Mutating a nanobody against a Campylobacterota phosphoesterase

The target was a phosphoesterase from Campylobacterota: MNIGVISDTHDRVDFTREAVEKLKSFDIEILIHAGDIGEKVCRYLDGLDIPVIAVFGNTDSAHLLECCSRVNLQKQPYYFTIKNTTFKLMHQPYYLTPDTDIVIYGHLHKFECQKAKALFLNPGEVCAREKPRIESALLELESKNVTYIYKDLENDTWMEERVCA

The starting nanobody, numbered sequentially along its chain, was: QVQLQESGGGLVQAGGSLRLSCAASGRLSDDNSMGWYRQAPGKERELVATISYGGSIKYADSVRGRFTIARDNAKNTVYLQMNSLNPEDTAVYYCNAEERLPLGSIALEYWGQGTQVTVSS

The two are predicted to dock like this:
């Protein structure tokens, strides 16, 4: 099972569409969003043909629940299980304890991946605010392999890097 | 955030009764089921009972006729009435909820922290 992971879209529908379309080329079955979504992006995500799991970020208002009824949008921290794999999803990294198999966070606008007692993953930023990259992650559920997938906006080129080695 | 909060566990003499409650907070889809699992020391977690949002019920054979599951959909709360308890019912009882995401066969599961039930002889 392939899972797409994004964060910090900040209403950049254009960049979010590019990231999602790239992730869909890997046959993702689920998209996870670690927060700071934006109203327009949430409306875009609501129209996708794949399930979306998300948390509110610090810039998101409760009004998002009116914008995207099909997105599984919850307050952080959000604990859930898929096929016996346990997840903790948050935006702000206030709960980075290894109490689940996979811990996903955002907020920092920085791609981070570490395999320890748990897999810790920040998929970086879609909005390209801190650097000229549309960042995302491909997560293989069973193997817990992570691929860093980003578009270099200076070169208009997609790159893929297996990480967490 | 979906959280499950159990209550009603404790110590009871054989032949006695307990009523467990579990309230779900957060958003669950209407395509969900709630229920109870239990785990005795050194054993695997096993199903006790489940009830769907629509009222479909399943019991483990070991509890059929002694336990009754019910739910209040307005409160997202499930109850387990446990009658004629025996020492073999001693376990940690876990609330479980399962929901299907609208666009696929993917199920999300949620678990409570568990409540101890101890049946003395």
């Amino acid at each position: 099972m392939n899972i797409g992971v994004i964060s910090d879209t900040h209403d950049r529908v254009d960049f979010t569409r590019e990231a999602v379309e790239k992730l869909k080329s890997f046959d993702i079955e689920i998209l996870i969003h670690a927060g700071d979504i934006g109203e327009k992006v949430c409306r875009y995500l609501d129209g996708l043909d794949i399930p979306v799991i998300a948390v509110f970020g610090n810039t998101d208002s409760a009004h998002l629940l009116e914008c995207c009824s099909r997105v599984n949008l919850q307050k952080q921290p959000y604990y859930f299980t898929i096929k016996n794999t346990t997840f903790k999803l948050m935006h702000q990294p206030y709960y980075l304890t290894p109490d689940t198999d996979i811990v996903i966070y955002g907020h920092l606008h920085k791609f981070e991946c570490q395999k320890a007692k748990a897999l810790f993953l920040n998929p970086g930023e879609v909005c390209a605010r801190e650097k000229p990259r549309i960042e995302s992650a491909l997560l293989e559920l069973e193997s817990k392999n992570v691929t860093y997938i980003y578009k270099d906006l200076e070169n208009d080129t997609w790159m893929e890097e297996r990480v967490c080695a | 955030q979906v959280q499950l909060q159990e209550s009603g566990g404790g110590l009871v003499q054989a032949g006695g009764s307990l009523r467990l409650s579990c309230a779900a907070s957060g958003r669950l889809s209407d395509d969900n089921s709630m229920g109870w699992y239990r785990q005795a020391p050194g054993k695997e977690r096993e199903l006790v009972a489940t009830i769907s949002y629509g009222g479909s019920i399943k019991y483990a054979d070991s509890v059929r006729g002694r336990f009754t599951i019910a739910r209040d959909n307005a409160k997202n709360t499930v109850y387990l009435q446990m009658n004629s308890l025996n020492p073999e019912d001693t376990a940690v009882y876990y609330c479980n909820a399962e929901e299907r995401l609208p666009l696929g066969s993917i199920a999300l599961e949620y678990w409570g922290q568990g409540t101890q039930v101890t049946v003395s002889s």

All structures and binding effects here were computed, not measured.

The first design made two changes to the binder, R27L+L103K, and the predicted outcome for binding was a steep decline. In CDR1, R27 had rested against the target's L65 and hydrogen-bonded to the backbone of L73, while its own backbone bonded to Q74. In CDR3, L103 had lain against the target's D49 and R70. The variant could not be placed reliably. Leucine cannot make arginine's side-chain hydrogen bonds, and lysine might be repelled by R70, so either mutation could have been responsible.

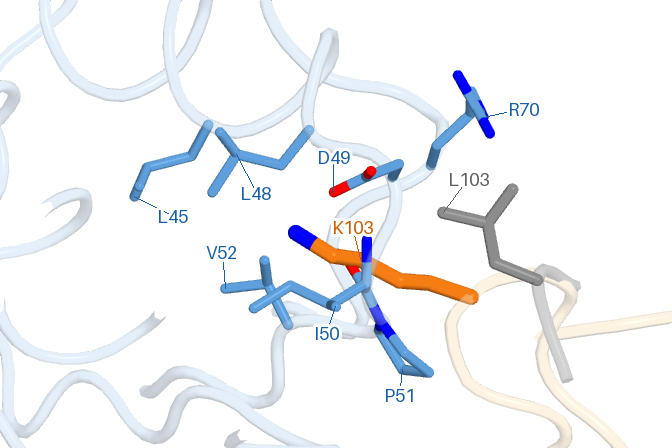
L103K overlaid on the earlier pose near target D49, P51 and R70, with the old side chain gray, the new one orange and target residues blue. Here and below, any dashes link polar atoms that lie close in one sampled model; a bond that most other predictions lack is treated as absent in the text.

When L101P+L108K was made in the starting binder, predicted binding fell sharply. Both CDR3 leucines had covered a largely hydrophobic surface, L101 on the target's P51, I53 and N72, and L108 on its strand residues I53 and I82. No dependable pose emerged, but proline may have bent the loop, and lysine would have brought a charge between two isoleucines.

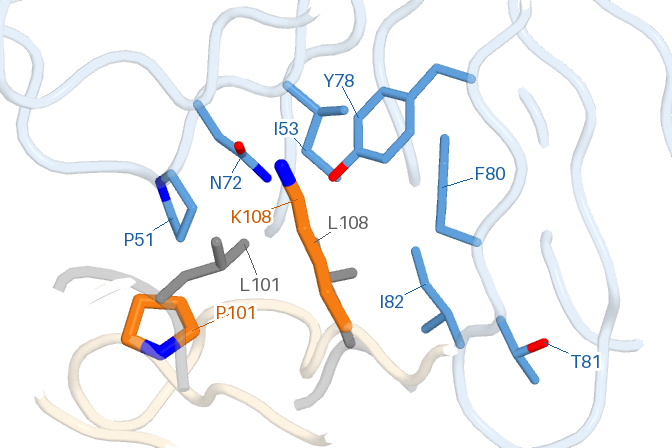
L101P+L108K overlaid on the earlier pose, with target P51, I53, N72 and I82.

The next design, G26N+E109Y, greatly weakened predicted affinity. G26 in CDR1 had made no lasting contact, and E109 in CDR3 had bonded to the target's T81 backbone to backbone, which tyrosine could in principle also do. The old contacts therefore did not explain the loss, and the new ones were too uncertain to read.

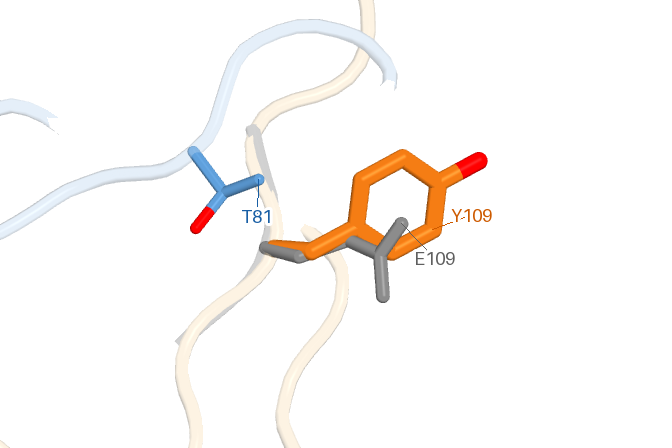
E109Y beside target T81.

With R27W+A107T, the modelled association seemed to deteriorate badly. A107 in CDR3 had only grazed the target's T81 and I82, whereas R27 had reached the backbone of its L73. A rigid tryptophan is probably a poor substitute for that flexible hydrogen-bond donor, but the complex was uncertain, and the threonine may have contributed.

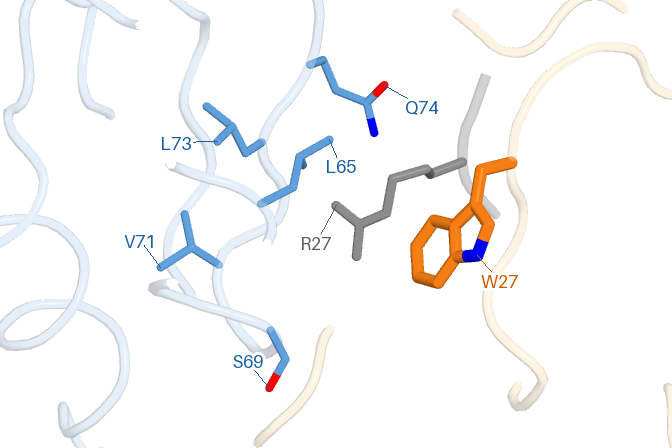
R27W among target L65, L73 and Q74.

The Y110D variant was predicted to associate with the target far less readily than the baseline. Y110 in CDR3 had leaned on the target's Y78 and F80 and hydrogen-bonded to Y78. Aspartate gave no trustworthy pose. Because this mutation came alone, we can suspect that a short, negatively charged side chain suited this aromatic patch poorly.

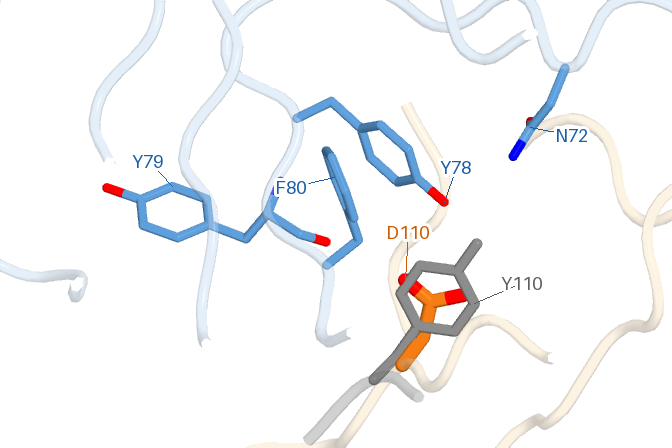
Y110D beside target Y78 and F80.

The binder then received L103F+A107P, and the computed outcome was a large decline in binding. L103 had met the target's D49 and R70, and A107 had brushed T81 and I82. With no reliable structure for the variant, this design alone could not tell us whether the bulkier ring or the stiffer backbone was the trouble.

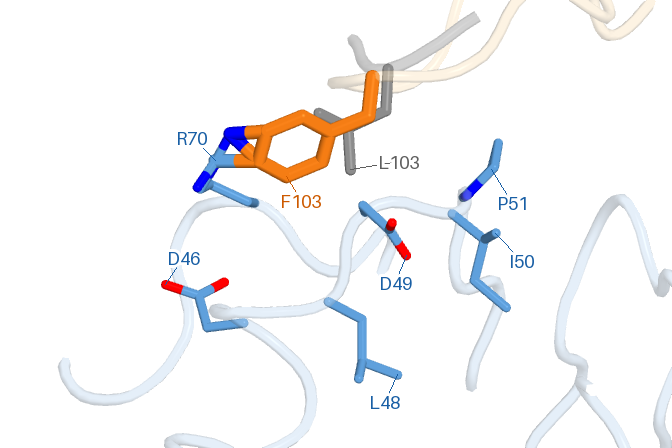
L103F near target D49, I50 and R70.

On making L101F+L108T, expected binding went far down. The two leucines had flanked the target's I53, and their replacements could not be located with confidence. Phenylalanine may have crowded the target's P51 and N72, while the smaller, polar threonine may have covered its I82 less well.

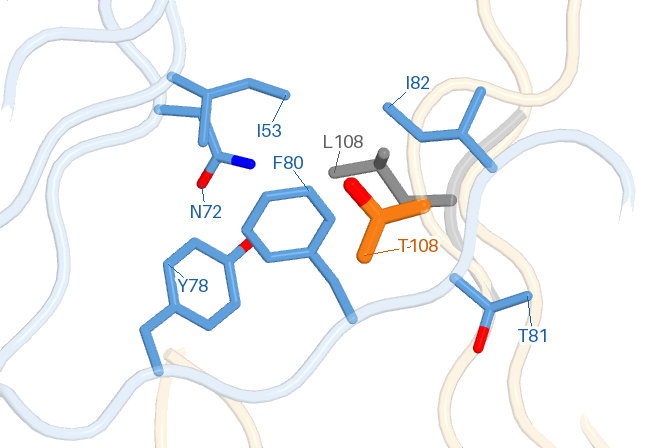
L108T overlaid on the earlier pose, with target I53, F80 and I82.

As for P102W+L108F, it weakened modelled affinity severely. P102 in CDR3 had only just reached the target's R70, and L108 had fitted against I53 and I82. No convincing complex formed. There may have been too little room for the aromatic rings, or the loop may have needed its proline.

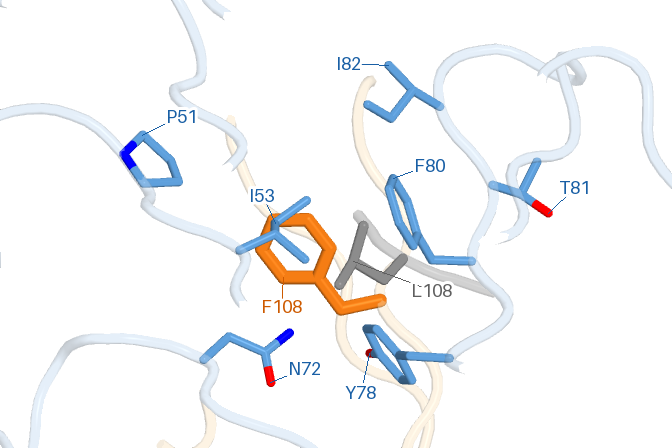
L108F among target I53, F80 and I82.

With R27T+E109R, the predicted association appeared much poorer. Threonine was probably too short to reach the target's L65 and L73 as R27 had. Position 109, whose backbone had paired with the target's T81, also reversed its charge, and the unresolved pose gave no way to separate these effects.

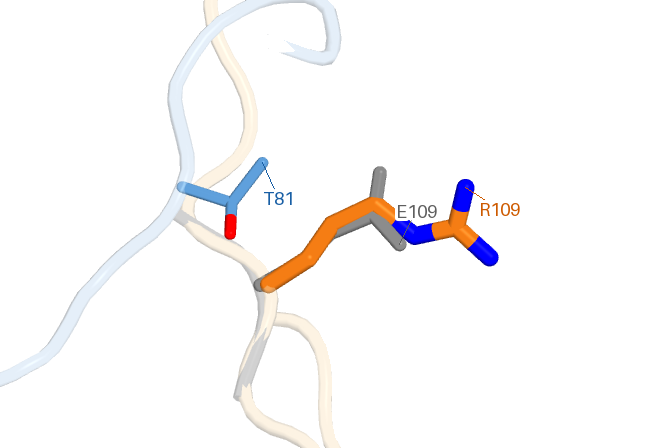
E109R overlaid on the earlier pose beside target T81.

The L108V+E109Q variant was computed to bind far less readily than the baseline, still the starting sequence. Both mutations were conservative, yet the binder found no dependable placement. Valine may have fallen short of the target's I53 and I82, or the glutamate may have mattered beyond its backbone bond to T81.

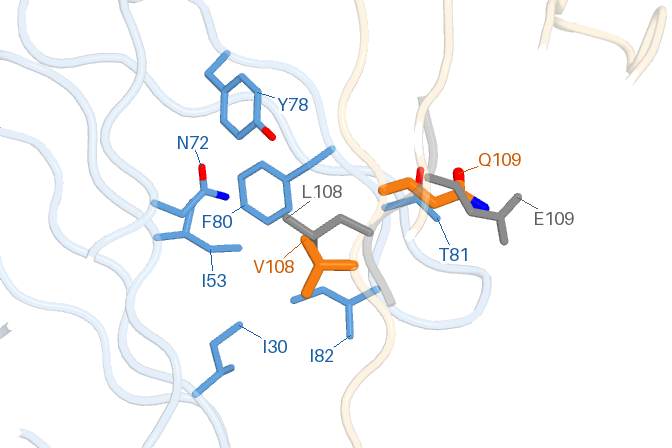
L108V+E109Q with target I53, T81 and I82.

The binder was next changed by L103G+A107P, and the predicted outcome was an improvement, making this the baseline. Where leucine had pressed on the target's D49 and R70, glycine only skimmed them, along with I50 and P51. P107 touched the target's T81 and I82 as lightly as alanine had. Nearby, the binder's P102 settled onto the target's R70, and its I106 traded the target's I30 for K83.

Recall that L103F+A107P differed from this design only at 103, so glycine was much preferred to phenylalanine there. Perhaps it let the loop reseat itself. How the gain over the start was shared between glycine and proline remained unknown.

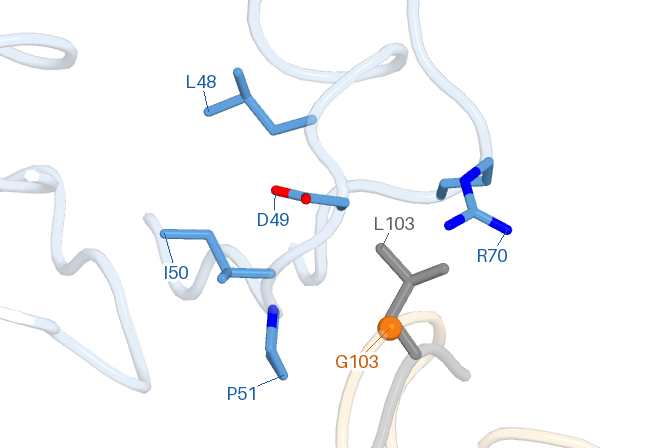
L103G near target D49, I50, P51 and R70.

When P102L+Y110F was added to this new baseline, predicted binding dropped a long way. It replaced the proline lying on the target's R70 and removed the hydroxyl from the tyrosine that had hydrogen-bonded to the target's Y78. The resulting pose was unreliable. A looser loop, the missing hydroxyl or both could have been the cause.

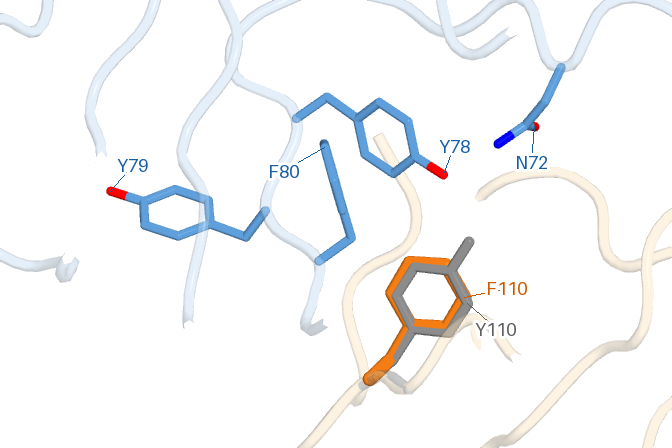
Y110F overlaid on the earlier pose, with target Y78 and F80.

The CDR1 pair S29F+D30S improved predicted affinity and was carried forward. S29 had had no stable partner, but F29 lay against the target's R70 and N72. Position 30 made no steady contact before or after. The binder's R27 gained a hydrogen bond to the backbone of the target's V71, while I106 let go of the target's K83. The surface newly covered by the ring is a plausible explanation, although neither mutation was tested alone.

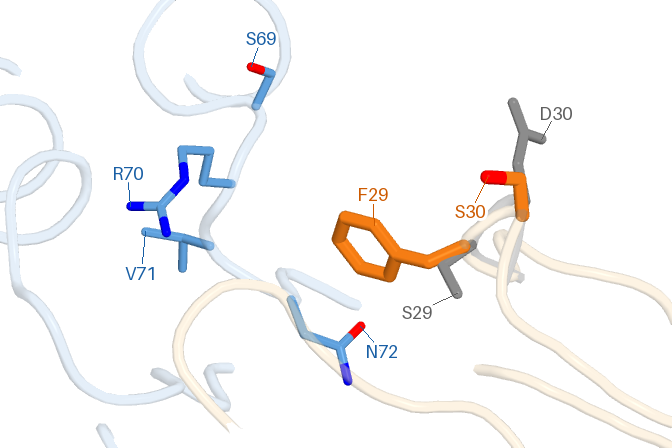
S29F+D30S near target R70, V71 and N72.

With I106V+Y110K, the modelled association seemed to improve, and this became the baseline. I106 had by then been touching the target's M1 and E29, and valine touched M1 and K83. K110 stayed against the target's Y78 but gave up tyrosine's hydrogen bond and its contact with F80. Elsewhere, the binder's framework Q3 came onto Y78, and R27 gained bonds to the backbone of the target's L65 and C68, while the binder's Q1 lost its backbone bond to Q74.

So an aromatic ring at 110 was dispensable, at least in this setting. Lysine's long chain and positive charge can suit a tyrosine face in a way that aspartate cannot, though the gain could also have come from the valine.

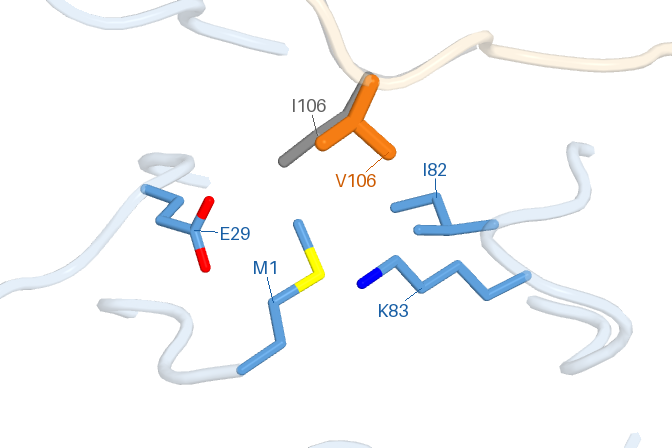
I106V among target M1, E29 and K83.

The L108I variant was expected to associate more readily than the baseline, and it was kept. Leucine had at this point contacted the target's I53, F80 and I82, whereas isoleucine contacted only F80 and I82, so the contacts alone did not explain the gain. Isoleucine keeps the same hydrophobic bulk but branches closer to the backbone, which may have favored an extended conformation alongside the target's strand.

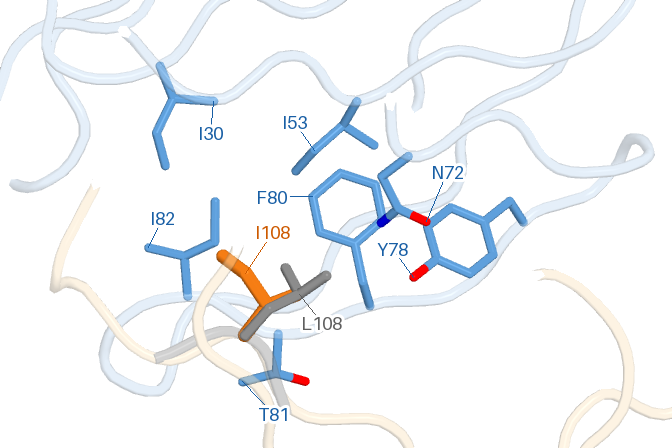
L108I among target I53, F80 and I82.

The binder then took G103F, and the computed outcome was a decline in binding, so glycine stayed. Phenylalanine turned glancing contacts with the target's D49, I50 and R70 into close ones, but the binder's I108 lost the target's F80. Filling space at one point in the loop may have pulled another part out of place, which would fit the earlier result with phenylalanine here.

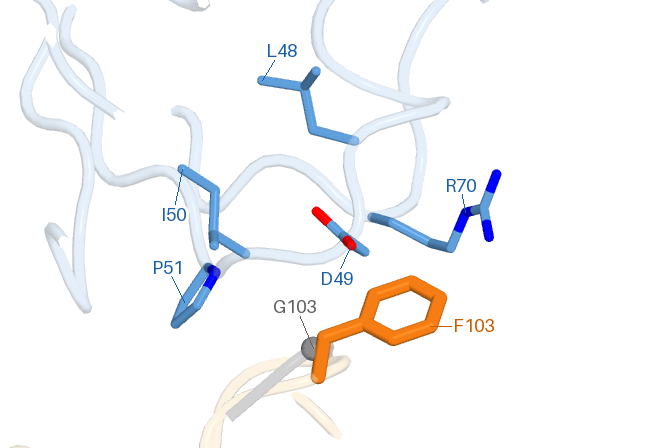
G103F near target D49, I50 and R70.

The best design overall carried S29F+D30S+L103G+I106V+A107P+L108I+Y110K. It was predicted to bind far better than the start, with a confidently modelled interface.

Its sequence was: QVQLQESGGGLVQAGGSLRLSCAASGRLFSDNSMGWYRQAPGKERELVATISYGGSIKYADSVRGRFTIARDNAKNTVYLQMNSLNPEDTAVYYCNAEERLPGGSVPIEKWGQGTQVTVSS

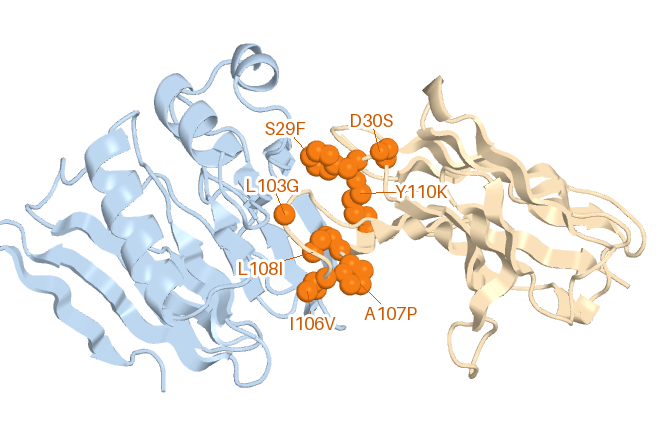
The whole final complex, with the target pale blue, the binder pale orange and the side chains that differ from the start as orange spheres.

So what does this target want from a binder? The predictions favored a CDR3 that laid medium-sized aliphatic side chains across the target's strands and neighboring loops: L101 on P51, I53 and N72, V106 on M1, and I108 on F80 and I82. They favored a loop with P102 against the target's R70, glycine at 103 together with proline at 107, and E109 pairing its backbone with the target's T81. The target's Y78 was met by long polar side chains, the binder's K110 and Q3, with Q3 also bonding to the backbone of the target's Y79. In CDR1, they favored R27 donating hydrogen bonds to the target's backbone at L65, C68 and V71, and the F29 ring covering the target's R70, V71 and N72.

The clearest things to avoid were aspartate at 110 and phenylalanine at 103. Every design that replaced R27, L101, P102 or E109, or made 108 charged, polar, smaller or aromatic, was also predicted to bind far worse. Those mutations all came in pairs, however, so they call for caution without showing which one did the harm.